Interviewer: The target is a type II restriction enzyme from Helicobacter pylori.

Its sequence is: MVFIFDGVVGIEIKFSKNDKGEKNLQTSRPMWNSNLPKPNAIYVYGVANLDITFFKGSDILSYETREILLKYFDTLDKDEESLKNALKDLENPFGFAPYIRKAYEHKKEFSNHHQIESFFSPNHILREQNVLEFLKTLAH

The starting minibinder is: MEISIKFDNKKERKIFYQFLKKLAKKSDKPEAKKFIDKLQNKDDPTPEELVKMLVYLIKFFLK

Co-folded model of the target and the binder:
């Protein structure tokens, strides 16, 4: 795993197993635990022994959408503090509390399209070309 | 230009080589592919060696 550094390009590798022997390039999605794609990082995504693709973070998640998604967990933290204060003086000897997992995934109901875009859709050709152009700018 | 790469396992190194091969295919220069194929024969290159391979590919084959 590689991170962006001042004057340094970040390249991160993601991988999906073919656990059931039925893995499909068109339906496979990486996991984004606790973090979202960074706009200026390059991601290399492999699916079992089938294929790989690569893209810039900004080509799969817009800056505006990323900011809204990140802000959601900030809002939840504020709501949790309010809940804690509301319960502060009440009996809760067993410490009942909500459990909230802060992770990101790919859900159809959050997409503005009828189907979630595949990382291996025909658009992958353009996304890969954008990485090539980005790398060429670094050669100067 | 500085590029930093860290691998956690052999699977990530394999994926990185496939990435280099796909980049080389985007070059008009057939020497790019030969460069990458030649380097695959090296057992267990260090992250520094892989970064040097990527930098070289970018500078001389992907203009």
């Amino acid at each position: 795993m590689v991170f962006i550094f001042d004057g340094v390009v970040g390249i991160e590798i993601k991988f999906s197993k073919n656990d059931k022997g039925e893995k499909n390039l068109q339906t496979s999605r990486p996991m984004w635990n606790s973090n979202l794609p960074k706009p200026n990082a390059i991601y290399v995504y492999g699916v079992a022994n089938l294929d790989i693709t690569f893209f810039k973070g900004s080509d799969i998640l817009s800056y505006e959408t990323r900011e809204i998604l990140l802000k959601y967990f900030d809002t939840l933290d504020k709501d949790e503090e309010s809940l804690k204060n509301a319960l502060k003086d009440l009996e809760n000897p067993f410490g009942f509390a909500p459990y909230i997992r802060k992770a990101y995934e790919h859900k159809k109901e959050f997409s503005n399209h009828h189907q979630i875009e595949s990382f291996f859709s025909p658009n992958h050709i353009l996304r890969e070309q954008n990485v090539l152009e980005f790398l060429k700018t670094l050669a100067h | 230009m500085e590029i930093s790469i860290k691998f956690d396992n052999k699977k990530e190194r394999k994926i990185f080589y496939q990435f280099l091969k796909k980049l080389a295919k985007k070059s008009d220069k057939p020497e790019a592919k030969k460069f990458i194929d030649k380097l695959q024969n090296k057992d267990d290159p260090t992250p520094e060696e892989l970064v040097k391979m990527l930098v070289y590919l970018i500078k001389f084959f992907l203009k």

Designer: Every structure and every effect on binding here is computed rather than measured.

Interviewer: The first step is K22→R, in the binder's first helix. What happens?

Designer: Predicted affinity is about the same. Like lysine, arginine forms salt bridges with target D51 and E128, hydrogen-bonds to the backbone of target I52, and rests against I52 and F54. Either positive side chain seems to serve, and the working design keeps lysine.

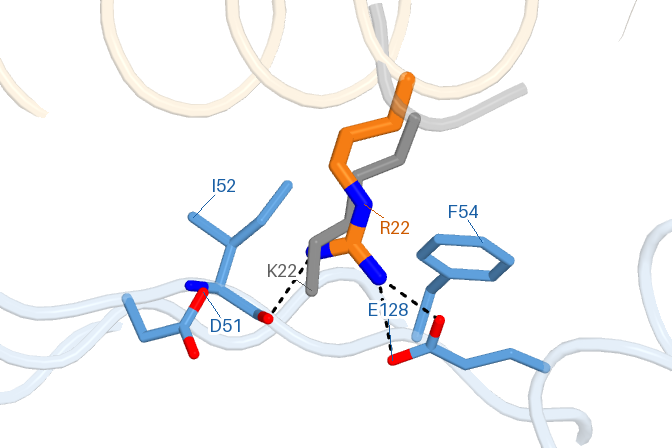
K22→R near target D51, I52, F54 and E128, with the old side chain gray, the new one orange and target residues blue. Only one of the repeated predictions is pictured each time, with dashes for its possible hydrogen bonds; the discussion ignores those that don't recur across predictions.

Interviewer: What about F16→D, in the same helix?

Designer: It is expected to reduce affinity sharply, so we keep phenylalanine. Binder F16 only grazes target I13, yet the aspartate variant cannot be placed reliably. The large nonpolar ring may support the binder's shape or seating in a way a small charged group cannot.

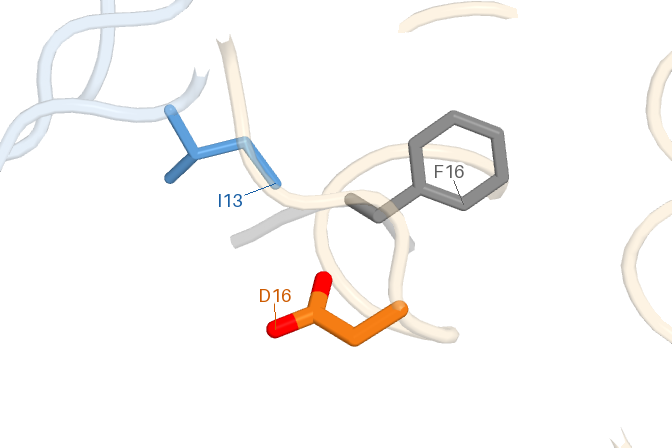
F16→D laid onto the earlier pose, beside target I13.

Interviewer: And F7→W, in the binder's N-terminal loop?

Designer: The ranking hardly moves. The side chain trades contact with target I13 for target M1, apparently an even exchange, and F7 stays.

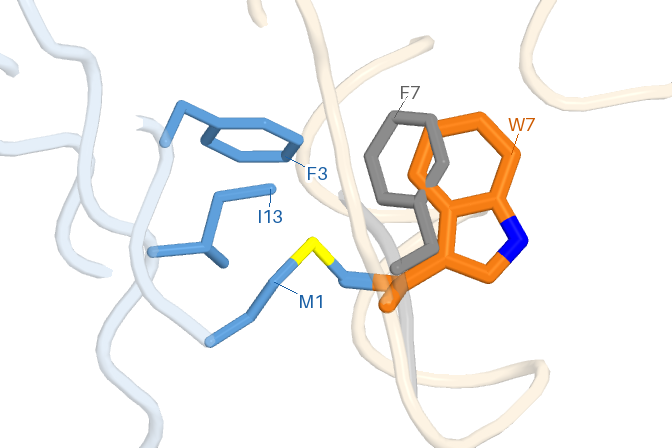
F7→W with target M1, F3 and I13.

Interviewer: How does I15→F fare in the first helix?

Designer: It is computed to be roughly neutral. The ring keeps target I13 and F15, loses V44, and reaches G46, A48 and I52, while binder E2 picks up target V8. The broader contact brings no clear advantage, so isoleucine remains.

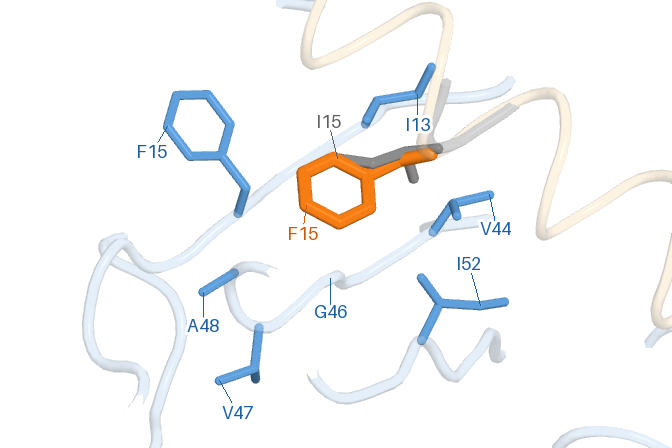
I15→F among target I13, F15, V44, G46, A48 and I52.

Interviewer: Suppose K6→E, K11→Q, F19→A and K22→R come together?

Designer: Predicted affinity decreases steeply, and none is kept. With no dependable pose, the new contacts are unknown. Binder F19 had covered target V44 and F54, so removing its ring is a plausible cause, but this step cannot isolate it.

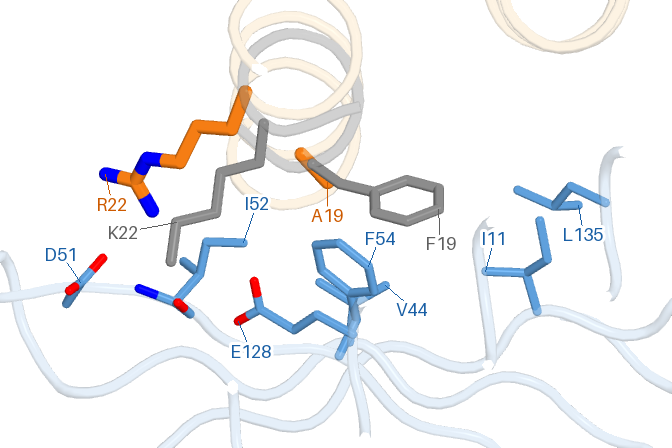
K22→R and F19→A laid onto the earlier pose, near target V44, D51, F54 and E128.

Interviewer: What of E2→W, K6→D, L23→V and K26→N?

Designer: That set ranks far lower and is dropped. Binder E2 and K6 had made backbone hydrogen bonds to target V9 and M1, while binder L23 and K26 lay against target F54. Shortening the latter pair may uncover that ring, though the variant's placement is too uncertain to tell.

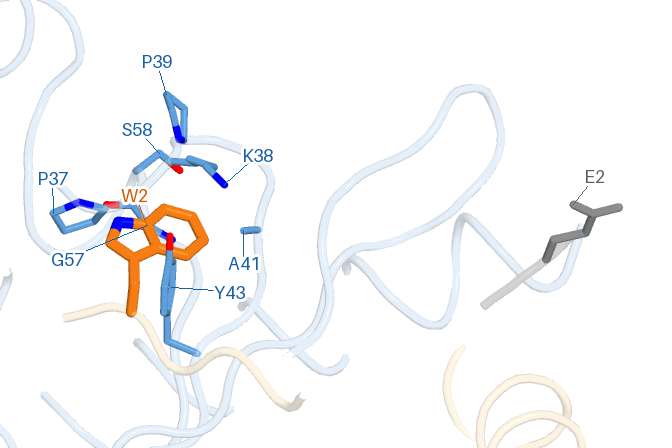
E2→W laid onto the earlier pose, near target P37, K38, P39 and Y43.

Interviewer: And L23→N alone?

Designer: It is predicted to diminish binding greatly, so leucine stays. Binder L23 reaches from the first helix to target F54 and L135, and no trustworthy pose emerges with asparagine. A polar amide probably suits that greasy patch poorly.

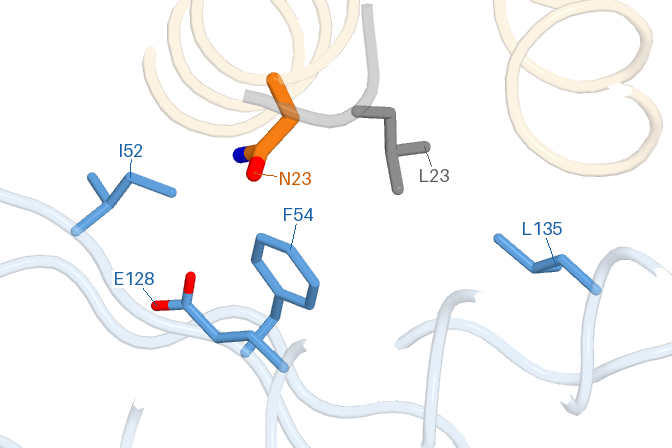
L23→N laid onto the earlier pose, near target F54 and L135.

Interviewer: How about S4→Y, I15→V, K26→N and L62→F?

Designer: The combination is computed to be unfavorable and is set aside. Binder I15 had touched target I13, F15 and V44, and binder K26 and L62 both met target L132. Valine may underfill its site, but without a reliable pose the blame cannot be divided.

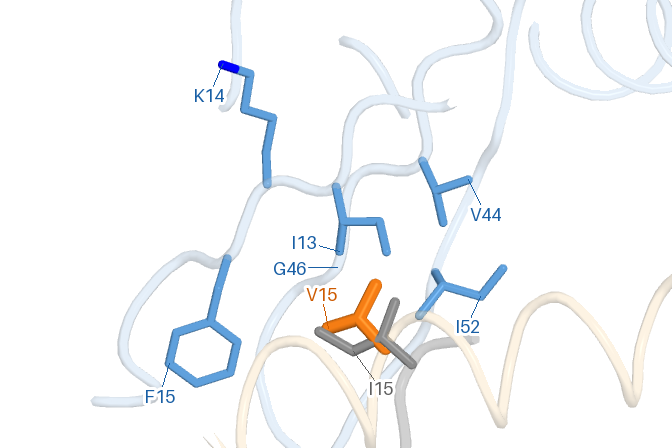
I15→V with target I13, F15 and V44.

Interviewer: What does K26→M do in the first helix?

Designer: It is expected to enhance affinity, and it enters the working design. Methionine keeps lysine's contacts with target F54 and L132 and adds E128 and Q129. A long, uncharged side chain likely suits the hydrophobic pair better. The gain comes even though binder K22 loses its salt bridge to target D51 and its packing against I52.

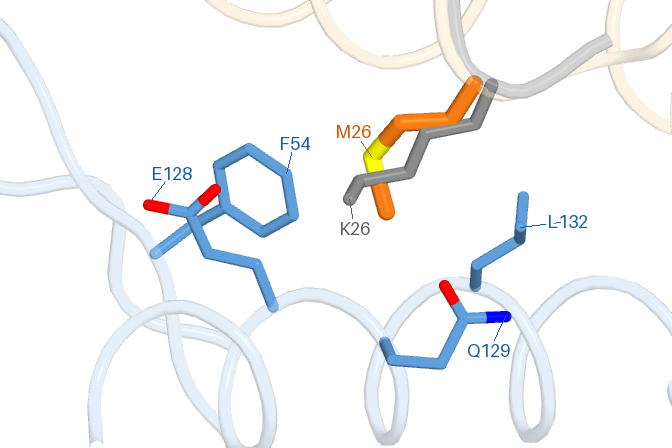
K26→M with target F54, E128, Q129 and L132.

Interviewer: And I58→D, in the binder's third helix?

Designer: Predicted affinity decreases, so I58 is retained. Isoleucine sits against target L135 and A139, whereas aspartate finds no lasting partner, and binder L62 lets go of target L132. This face of the target helix appears to prefer nonpolar company.

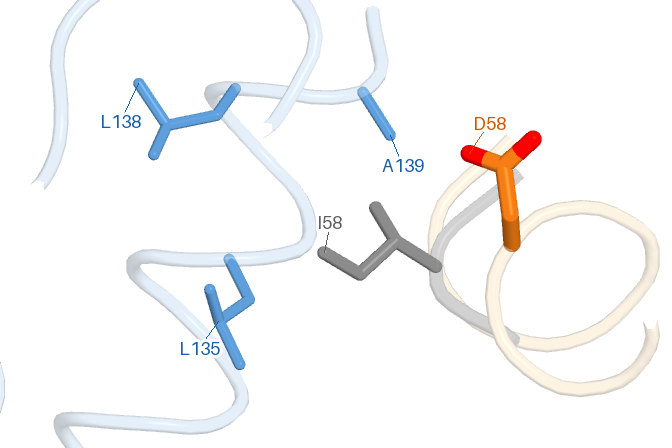
I58→D with target L135, L138 and A139.

Interviewer: What comes of S4→P, I5→V, K11→Q and Q18→M?

Designer: Together they are predicted to boost binding, and all join the working design. In the binder's loop, P4 only brushes target I4, much as serine did, while V5 engages target F3 where isoleucine had skimmed V2. In the first helix, Q11 keeps the contact with target F15, and M18 adds target D51 to I52. Closer nonpolar packing or a stiffer loop could help, but no single mutation can take the credit.

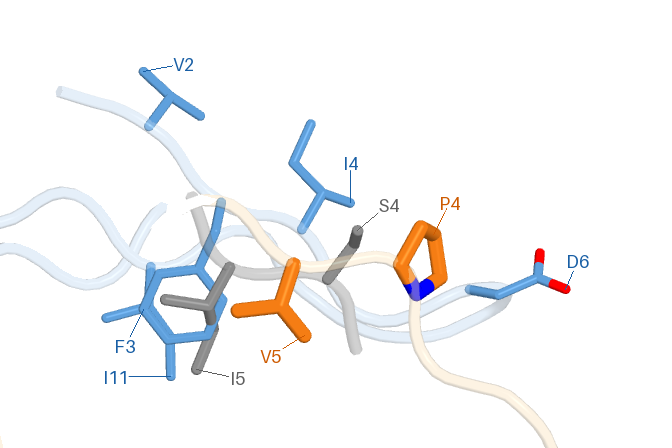
I5→V and S4→P with target V2, F3, I4 and I11.

Interviewer: What about L54→I, in the third helix?

Designer: It ranks lower, and leucine stays. Both isomers touch target F5, and binder F19 even gains target I11, so the contacts do not explain the loss.

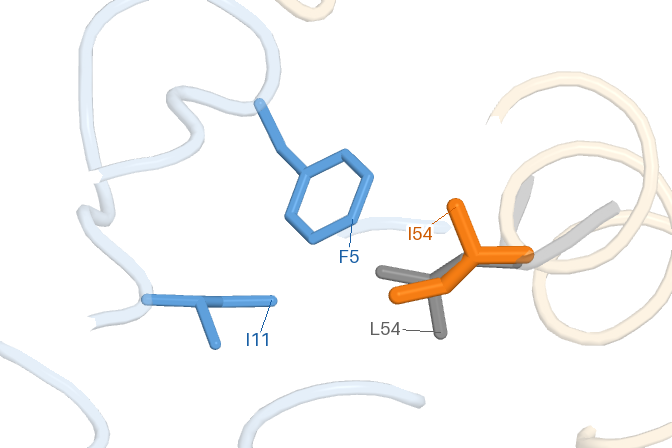
L54→I with target F5 and I11.

Interviewer: And Q11→L, M18→Y, L54→D and L62→W?

Designer: They are computed to be strongly unfavorable, and none carries forward. The original residues met target F15, D51 and I52, F5, and L132, respectively; the variant has no credible placement. A charge beside target F5 or extra bulk at binder position 18 or 62 could be responsible.

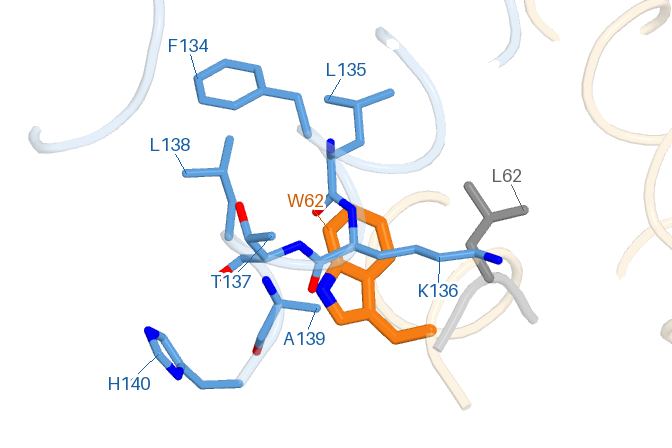
L62→W laid onto the earlier pose, near target L135, K136, L138 and A139.

Interviewer: How does F7→M turn out?

Designer: Predicted affinity increases, and the working design takes M7. Phenylalanine had by now been lying against target F3, whereas methionine meets I13. Binder M1 gains target L138, binder I3 gains target I11, and binder P4 gains target G10, while binder V5 and F16 leave target F3. A flexible side chain may let the loop settle in a way that neither phenylalanine nor tryptophan does.

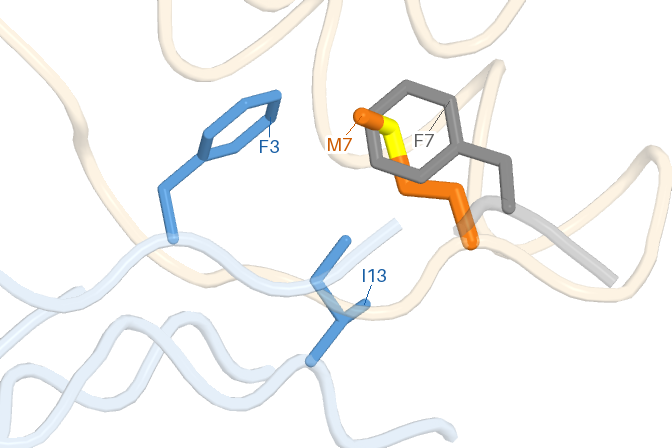
F7→M with target F3 and I13.

Interviewer: What does I15→F do in this working design?

Designer: Predicted binding is again essentially unchanged. The ring exchanges target V44 for G46, A48 and I52 while keeping I13 and F15, and binder K22 gains packing against target E128. The site seems to accept either large hydrophobic residue, and I15 stays.

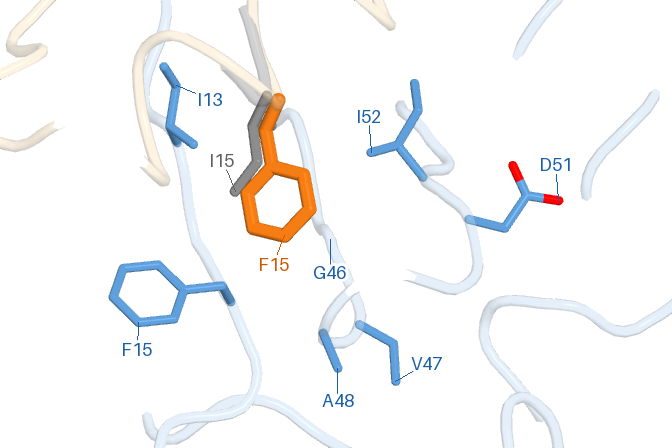
I15→F with target I13, F15, G46, A48 and I52.

Interviewer: Then E2→D, I15→L, F19→A and I58→D?

Designer: This set is expected to reduce affinity greatly and is discarded. Binder L15 loses target V44, binder A19 loses target F54, and binder D58 merely skims target A139, where isoleucine covered L135, L138 and A139. Binder position 2 remains marginal, but its loop neighbors lose their hold on target L138, G10 and I11. Despite some new contacts from binder K22 and L23, the thinner hydrophobic packing probably accounts for the drop.

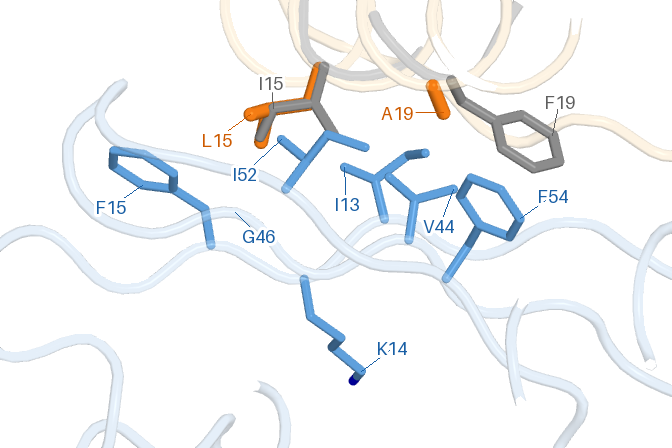
I15→L and F19→A with target I13, F15, V44 and F54.

Interviewer: What happens with F16→M, M26→Q, E48→L and K59→H?

Designer: The variant ranks much lower, so the working design stands. Binder M16 keeps target I13 but loses I11, and binder Q26 keeps target L132 but loses F54 and E128. Binder positions 48 and 59, in the third helix, hardly reach the target before or after. The loop also shifts toward target M1 and away from L138, I11 and G10. The first-helix mutations look the likelier causes, though neither is isolated.

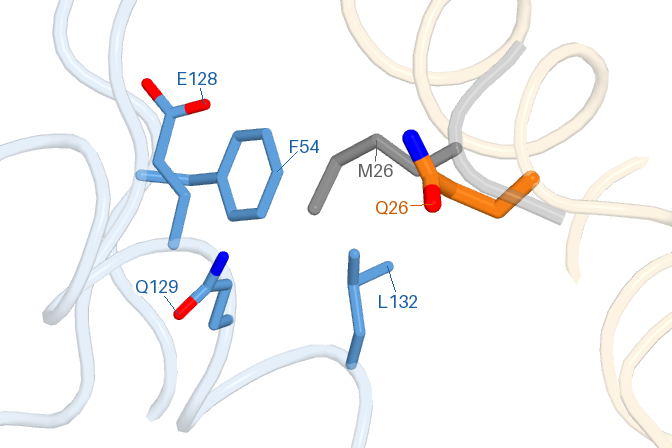
M26→Q with target F54, E128, Q129 and L132.

Interviewer: And F16→L by itself?

Designer: It is predicted to diminish binding severely, and F16 is kept. Phenylalanine spans target I11 and I13, but leucine reaches only I13. Binder M1, I3 and P4 also lose target L138, I11 and G10, respectively. Being hydrophobic is apparently not enough here: the ring's size and shape may help hold the loop against the target strand.

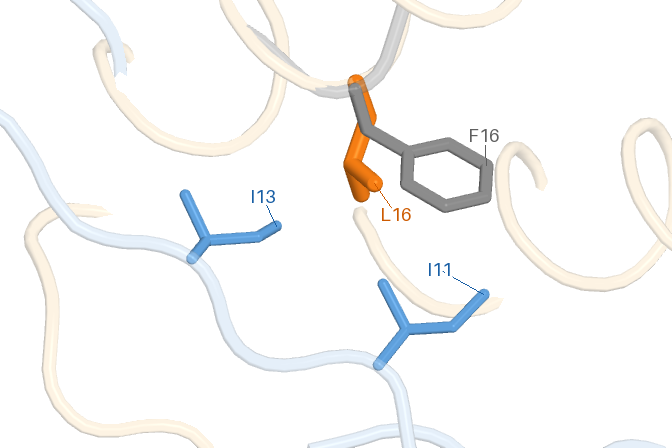
F16→L with target I11 and I13.

Interviewer: What about Q11→L, E12→R, F19→Y and V51→S?

Designer: Predicted affinity decreases sharply, and none is adopted. The original residues touched target F15, I13, V44 and F54, and F3, respectively, and the variant cannot be positioned with confidence. New hydroxyls at nonpolar contacts or the charge reversal at binder position 12 might each contribute.

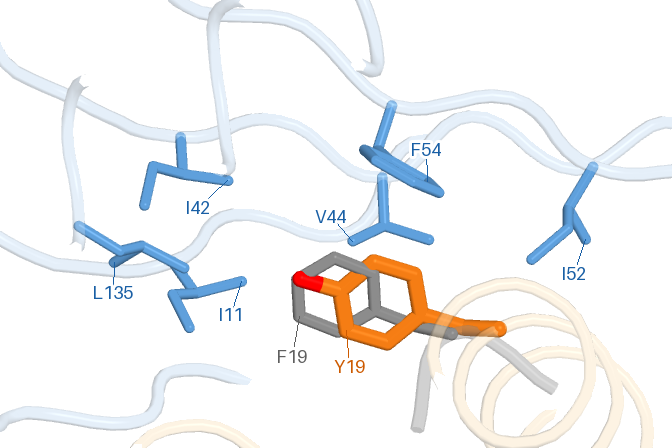
F19→Y with target I11, V44, I52, F54 and L135.

Interviewer: Which design comes out best overall?

Designer: The working design carrying S4→P, I5→V, F7→M, K11→Q, Q18→M and K26→M. It ranks far higher than the start, and its interface is predicted with confidence.

Its sequence is: MEIPVKMDNKQERKIFYMFLKKLAKMSDKPEAKKFIDKLQNKDDPTPEELVKMLVYLIKFFLK

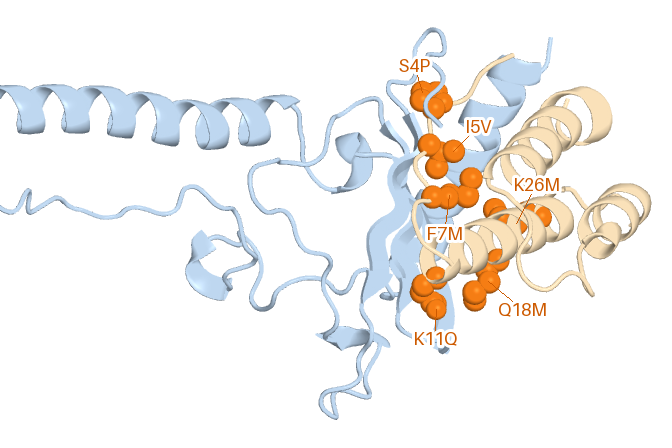
The whole final complex, with the target pale blue, the binder pale orange and side chains that differ from the start as orange spheres.

Interviewer: So what does this target want from a binder?

Designer: The predictions favor a broad hydrophobic face, centered on the binder's first helix. That means phenylalanine at 16 over target I11 and I13, and isoleucine or phenylalanine at 15 against target I13 and F15. Around target F54, they favor leucine at 23, methionine at 26 and probably phenylalanine at 19, although that position changes only in combinations. At binder position 22, either lysine or arginine can pair with target E128.

On the flanks, they favor an N-terminal loop lying along the target strand, with binder P4 making a backbone hydrogen bond to target I11 and binder V5 and M7 against target I13. Binder I58 and L62 supply nonpolar cover for the target helix from L132 to A139.

The predictions argue against aspartate at binder position 16 or 58, asparagine at 23, and even the conservative F16→L and L54→I. Extra bulk at 7 or 15 brings no computed gain, which suggests that fitting this surface matters more than touching more of it.